# Design review: a minibinder against 15-hydroxyprostaglandin dehydrogenase

The target was 15-hydroxyprostaglandin dehydrogenase [NAD(+)] from Entelegynae.

Target sequence: MDFSGKVALITGGAQGIGRAYANALLDIGMKVCVSDILEDKVKEFKDSLPAIHKDNVIFHKCDVSSLTDFKRAFKRVISEFGRIDMLINNAGVFDEKNYMKCIEVNFIAVVNGTLLAFEHMDINKNGHGGYVINTASEAG

Starting binder: MARKLKKVINVFGVDQNKREVLRYLIELAEEAIALLEELGPDDPEGKKLLRKLKRRAREFREDLEAER

Folding the sequences together gives this model.
Amino acid sequence: MDFSGKVALITGGAQGIGRAYANALLDIGMKVCVSDILEDKVKEFKDSLPAIHKDNVIFHKCDVSSLTDFKRAFKRVISEFGRIDMLINNAGVFDEKNYMKCIEVNFIAVVNGTLLAFEHMDINKNGHGGYVINTASEAG
Amino acid sequence: MARKLKKVINVFGVDQNKREVLRYLIELAEEAIALLEELGPDDPEGKKLLRKLKRRAREFREDLEAER
């Protein structure tokens, strides 16, 4: 379909698969907010951007395990691009020594992000509809 | 077992798939509950997180029943 001009928020978007999602969405004409806590990876991503995409992407530092931070990311997207049409819950932590953080980021943040997307995309609440894409990790 | 979560892409149209999203959120919460119970938290923060997850799963199940 025609996604040109549509707006996406991608968590964990500064590297790996998240960066690949961001570049792919930019390539089809979307505007993208790359949200990540990894400032060094954000810098690397910024340095790699083609000039054609630079006006269509913003970067916003967000710890998705913080509901307050996640709400700020949504507000930033609305402030910069005027709408939100897609959330990609991609941020993940795979550190067995810190299982609490894994649950907070891989599960709770996905729940919170999905519910925030409902709030901002709901047509009955002045939204335009949209999509939530959830990535989950499973050993095996 | 050093089990890590498998990447699975689930795409939801927010206004069209509310029941499907709720089912997914329940599944996600139940997976986190099962993992945390397997680990057997002895500390207050782990136990608090387990109670929180169980409460959220129950709330989602209630929302799903109301959504018809």
């Amino acid at each position: 379909m025609d996604f040109s001009g549509k707006v996406a928020l991608i968590t964990g978007g500064a590297q790996g698969i998240g960066r690949a999602y961001a570049n792919a969405l930019l390539d089809i004409g979307m505007k993208v907010c790359v949200s990540d806590i990894l400032e060094d990876k954000v810098k690397e991503f910024k340095d790699s951007l083609p000039a054609i995409h630079k006006d269509n992407v913003i970067f916003h530092k967000c710890d998705v395990s913080s509901l307050t931070d996640f709400k700020r990311a949504f507000k930033r997207v609305i402030s910069e691009f005027g709408r939100i049409d897609m959330l990609i819950n991609n941020a993940g932590v795979f550190d067995e020594k810190n299982y609490m953080k894994c649950i907070e980021v891989n599960f709770i943040a996905v729940v919170n992000g999905t519910l925030l997307a409902f709030e901002h995309m709901d047509i009955n609440k002045n939204g335009h509809g949209g999509y939530v894409i959830n990535t989950a990790s499973e050993a095996g | 077992m050093a089990r890590k979560l498998k990447k699975v892409i689930n795409v939801f149209g927010v206004d069209q798939n509310k029941r499907e999203v709720l089912r997914y959120l329940i599944e996600l919460a139940e997976e986190a509950i099962a993992l945390l119970e397997e680990l057997g938290p002895d500390d207050p923060e782990g136990k608090k997180l387990l109670r929180k997850l169980k409460r959220r799963a129950r709330e989602f199940r209630e929302d799903l029943e109301a959504e018809r």

Every structure and binding outcome described here was predicted by computation rather than measured.

## 1. L5F + N10S

In terms of target binding, L5F + N10S presumably made the binder superior to the starting design, and this mutant became the incumbent. Ser10, on the binder's strand, kept the backbone pairing with target Asn134 and added a hydrogen bond to it. In the preceding loop, Leu5 had lain against target Phe107 and bonded to the Glu138 backbone, whereas Phe5 only grazed Ala136 and Ser137. The small polar serine may have helped, but neither swap was tested alone.

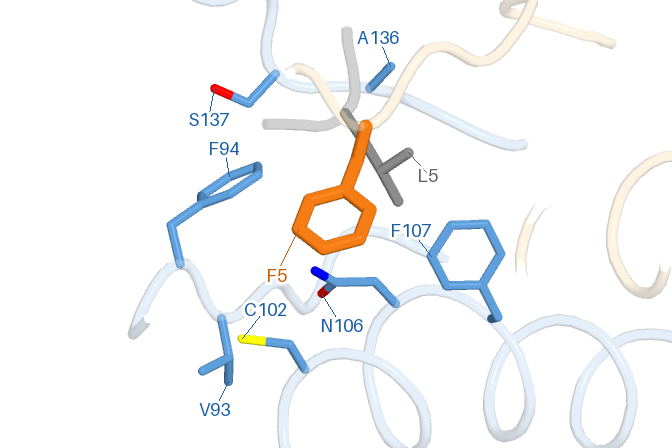
L5F near target Phe107, Ala136 and Ser137, with the old side chain gray, the new one orange and target residues blue. Here and below, any dashes link polar atoms that lie close in one sampled model; the discussion ignores those that don't recur across predictions.

## 2. V14I + Q16G

Introduced into the binder, V14I + Q16G improved predicted affinity, and both swaps were kept. Like valine, Ile14 touched target Phe118 and Met121 and paired with the Gly130 backbone, but it also reached Ala117 and Val132, plausibly filling this hydrophobic patch better. Gly16 brushed the target's Asp122–Asn124 loop, where glutamine had made no lasting contact, and binder Asp15 gained a backbone hydrogen bond to target Ile123.

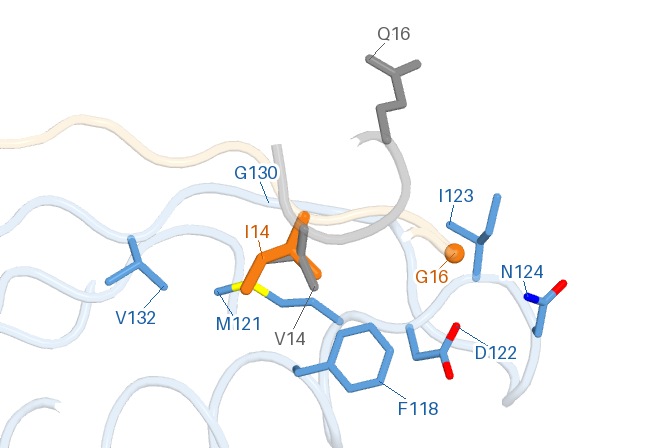
V14I + Q16G beside target Phe118, Met121, Ile123 and Val132.

## 3. K4H + F12N + V21L + L49F

Computed affinity after K4H + F12N + V21L + L49F stood far below the incumbent's. The binder shifted: Asn12 lacked phenylalanine's backbone bond to target Val132, which passed to binder Ile9, suggesting that the strand had slipped out of register. Phe49 reached more of the target, adding Glu104 and Ile108, while Leu21 stayed on Phe118 and His4 made only glancing contact.

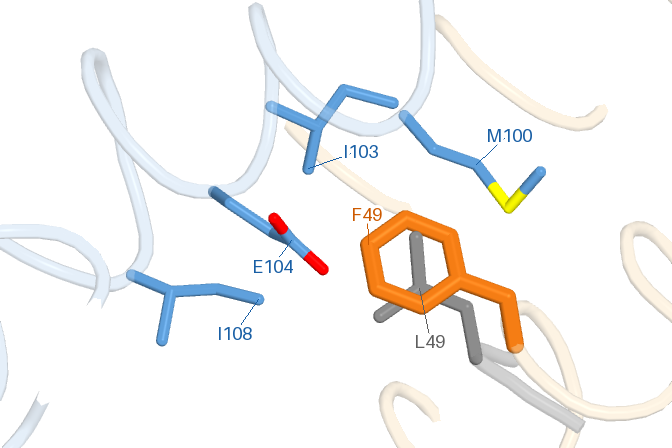
L49F among target Met100, Ile103, Glu104 and Ile108.

## 4. I14V + K18M

For binding, I14V + K18M presumably left the binder far inferior to the incumbent. Returning to valine gave up target Ala117 and Val132, and binder Asp15 lost its hold on target Ile123. Met18, in the first helix, met target Phe118 as lysine had. The result fitted a preference for isoleucine at position 14, though methionine may have shared the blame.

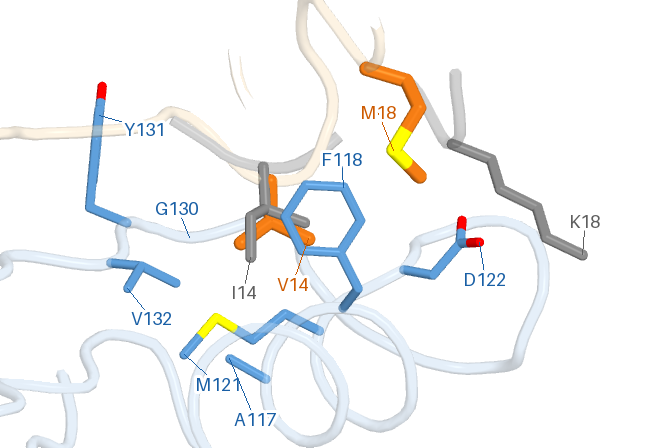
I14V + K18M near target Ala117, Phe118, Met121 and Val132.

## 5. K7S + V11W

With K7S + V11W, modelled affinity was compromised. Lys7 had hydrogen-bonded to the backbone of target Asn89 and Ala91 and rested on Thr135 and Ala136; the short serine only skimmed Ala136 and Ser137. Trp11 added target Tyr131 to its Ile133 contact, but binder Asp15 again let go of target Ile123.

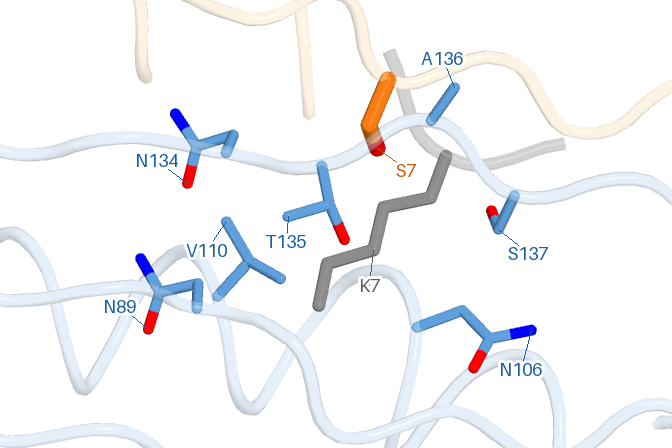
K7S near target Asn89, Thr135, Ala136 and Ser137.

## 6. K4F + V8N + G13T + I14Q

Predicted affinity after K4F + V8N + G13T + I14Q fell below the incumbent's. Polar Gln14 left the hydrophobic patch for target Ile123, and Thr13 took over Phe118 and Met121. Binder Ser10 lost its backbone pairing with target Asn134, so the strand appeared displaced. Phe4 found new packing around target Ile103 and Phe107, while position 8 remained peripheral.

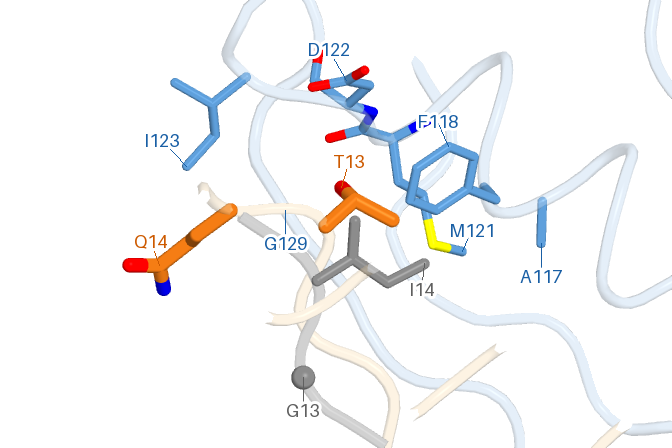
I14Q and G13T near target Phe118, Met121 and Ile123, with the old binder laid onto the new pose.

## 7. Y24T

As a binder, the Y24T mutant was presumably inferior to the incumbent. From the first helix, Tyr24 had leaned on target Thr114 and hydrogen-bonded to Asn134. Threonine, probably too short for either role, scarcely reached Asn134. Binder Phe12 picked up target Thr114, but Asp15 lost Ile123. This lone swap made a direct case for keeping the tyrosine.

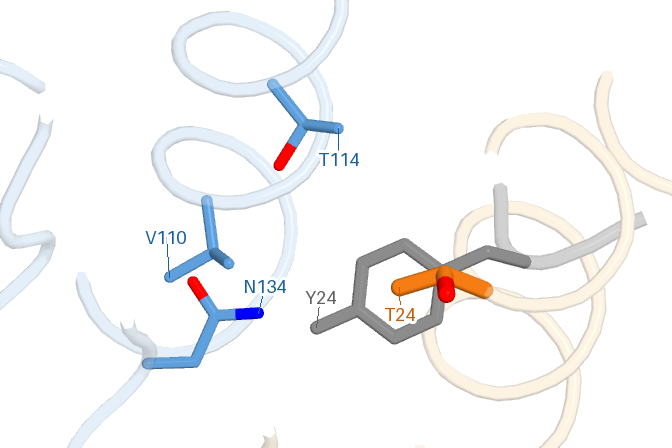
Y24T beside target Val110, Thr114 and Asn134.

## 8. K18R + E31A

Once K18R + E31A was introduced, expected affinity was severely compromised. No reliable bound arrangement emerged, so there were no new contacts to inspect. Lys18 had rested on target Phe118, and Glu31 had just brushed Phe107. Those modest contacts did not explain so large a loss.

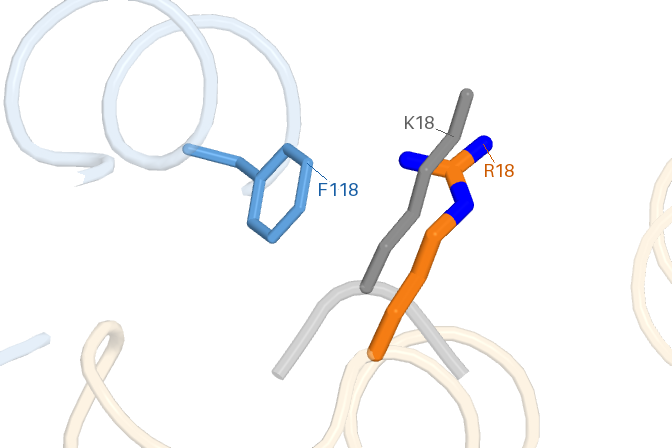
K18R beside target Phe118.

## 9. K6Q + I14S + L39Y + L53F

Modelled affinity after K6Q + I14S + L39Y + L53F stood far below the incumbent's, and the binder could not be placed with confidence. The swaps removed the charge behind Lys6's salt bridge to target Glu138, put a small polar residue at the hydrophobic position 14, and enlarged the leucines facing target Tyr99 and Ile108. Serine was a plausible culprit, but its effect could not be separated.

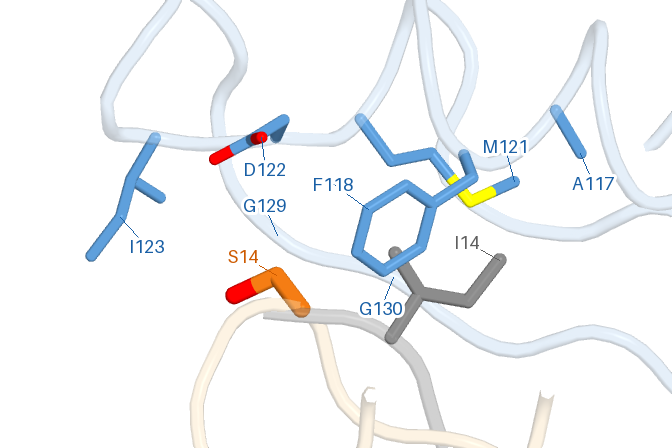
I14S near target Ala117, Phe118 and Met121.

## 10. F5M + L36I

In binding terms, F5M + L36I presumably made the binder inferior to the incumbent. In the incumbent, Phe5 sat against target Glu96, Tyr99, Cys102 and Ile103; Met5 lay elsewhere, barely reaching Ser137 and Glu138. Ile36 traded target Tyr99 for Ile103, and binder Asp15 lost Ile123. A flat aromatic ring may have anchored the loop better than flexible methionine.

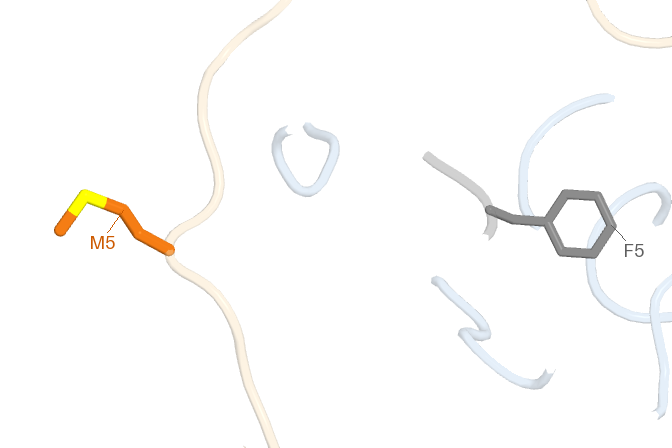
F5M with the old binder laid onto the new pose and no target residue close enough to be drawn.

## 11. G13N + E45N

Introducing G13N + E45N weakened predicted affinity. Asn13 lay against target Tyr131, which glycine had hardly touched, and Asn45 in the second helix kept glutamate's contact with Met100. Neither suggested a local penalty, but binder Lys7 lost its packing on target Ala136 and Asp15 came away from Ile123.

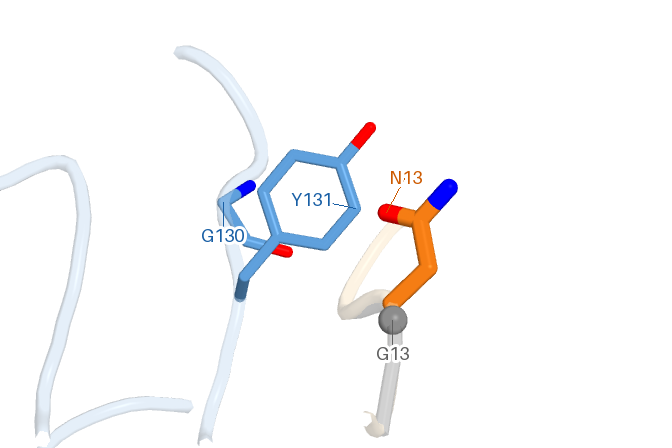
G13N beside target Gly130 and Tyr131.

## 12. K7P + D43E

Computed affinity after K7P + D43E stood above the incumbent's, and the mutant replaced it. Pro7 exchanged lysine's hydrogen bonds and its contacts with target Thr135 and Ala136 for packing on Phe107, a suitable partner for its nonpolar ring. Between the binder's helices, the longer Glu43 preserved the hydrogen bond to target Tyr99 and also lay against that residue. Either swap could have helped.

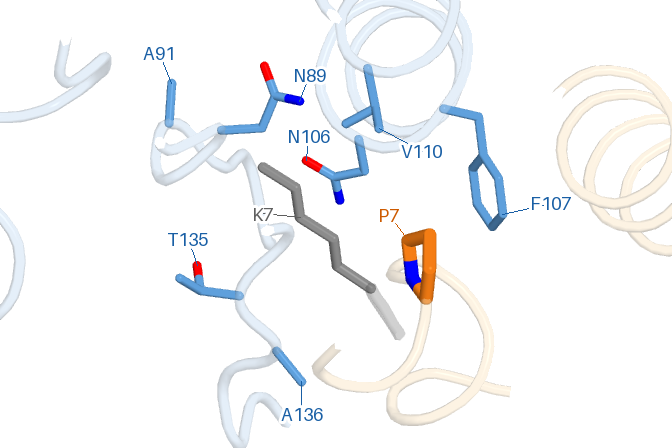
K7P near target Asn106, Phe107, Thr135 and Ala136.

## 13. A2G + V21Y

Against this target, A2G + V21Y presumably made the binder far inferior to the incumbent. Gly2 lost only a faint contact with target Glu96. Tyr21 added Leu115 to valine's contact with target Phe118, yet binder Asp15 parted from Ile123. The larger ring may have crowded the helix against the target; the earlier leucine here had also accompanied a large loss, likewise among other swaps.

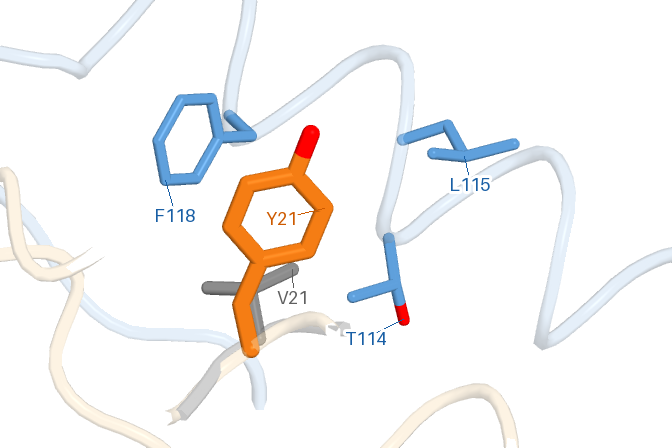
V21Y beside target Thr114, Leu115 and Phe118.

## 14. I9P

Placed in the binder, I9P improved modelled affinity and was carried forward. Just ahead of the strand, Pro9 retained isoleucine's contact with target Thr135 and added Ala136, although binder Ile14 lost Val132. Such small changes explained little; proline may have stiffened the loop in a shape suited to binding.

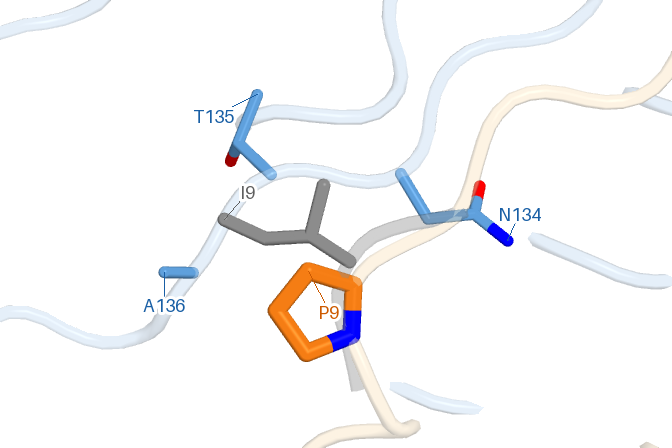
I9P beside target Asn134, Thr135 and Ala136.

## 15. G13L + R68E

Expected affinity after G13L + R68E dropped below the incumbent's. Leu13 settled on target Tyr131, while the terminal position 68 stayed clear of the target with either charge. Farther away, binder Lys6 lost its packing on target Asn106 and its hydrogen bonds to Thr135, which may have offset the new contact.

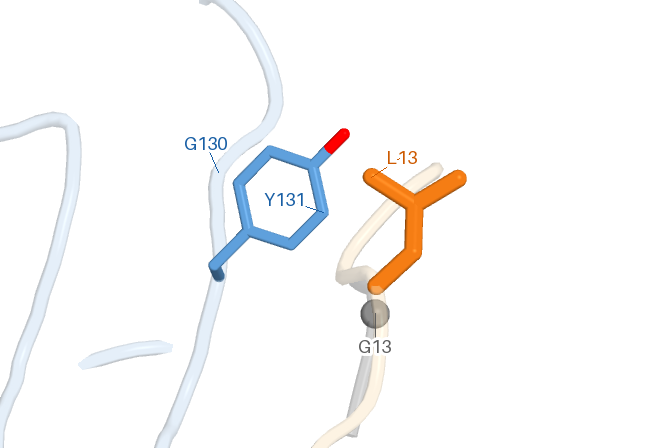
G13L beside target Gly130 and Tyr131.

## 16. V8K + G13L + L25V + L39Y

For target binding, V8K + G13L + L25V + L39Y presumably made the binder superior to the incumbent, and all were kept. Leu13 again covered target Tyr131, Val25 preserved leucine's contacts with Val111, Thr114 and Leu115, Tyr39 stayed on Tyr99, and Lys8 remained peripheral. Binder Ile14 regained target Val132, and Gly16 hydrogen-bonded to Asn124. Lys6 lost its Thr135 bonds here too, so that loss alone probably did not explain the previous result. G13L and L39Y had both appeared in losing mutants, showing how much a swap's companions mattered.

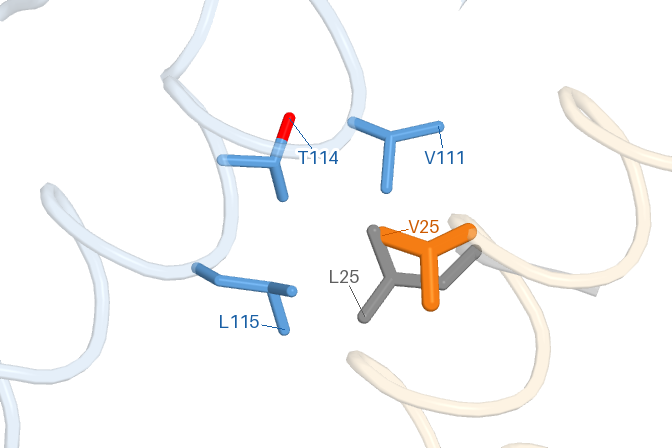
L25V against target Val111, Thr114 and Leu115.

## What the target wants

Mutant 16 was the best design overall, predicted to bind far better than the start and with a confidently modelled interface.

Final binder: MARKFKPKPSVFLIDGNKREVLRYVIELAEEAIALLEEYGPDEPEGKKLLRKLKRRAREFREDLEAER

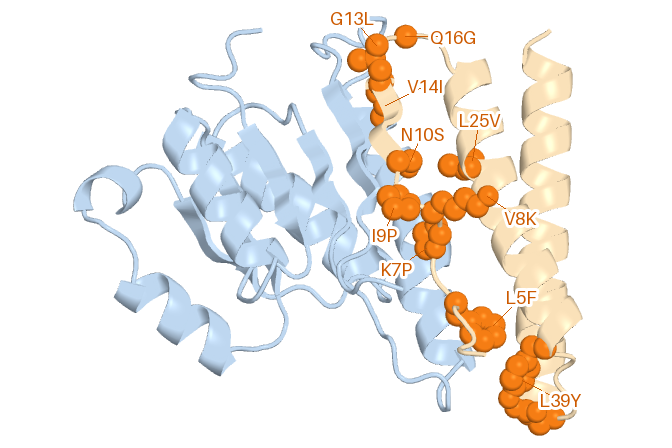
The final complex, with the target pale blue, the binder pale orange and side chains that differ from the start as orange spheres.

The predictions favored a strand held in register, with binder Ser10, Phe12 and Ile14 pairing with the backbones of target Asn134, Val132 and Gly130. Position 14 did best as isoleucine, nestled against target Phe118 and Met121. The backbone bond from binder Asp15 to target Ile123 vanished in many losing mutants, although it may have been a sign of good seating rather than its cause.

In the binder's N-terminal loop, the models preferred aromatic Phe5 against target Tyr99, Cys102 and Ile103, with prolines at 7 and 9; only Pro9 was tested alone. On the helices, they favored Tyr24 for its reach to target Thr114 and compact Val21 against Phe118. Nonpolar binder residues Val25, Leu28, Leu36, Leu49, Leu53 and Phe60 covered the target's hydrophobic helical face. Polar contacts completed the interface, joining binder Glu43, Lys52 and Arg56 to target Tyr99, Glu104 and Asn112, respectively.

The predictions argued against shortening Tyr24 and, less directly, against smaller or polar residues at 14, bulk at 21 and replacing Phe5 or Lys18. Extra local packing was generally not favored when it came with a slipped strand or a released Ile123 loop on the target.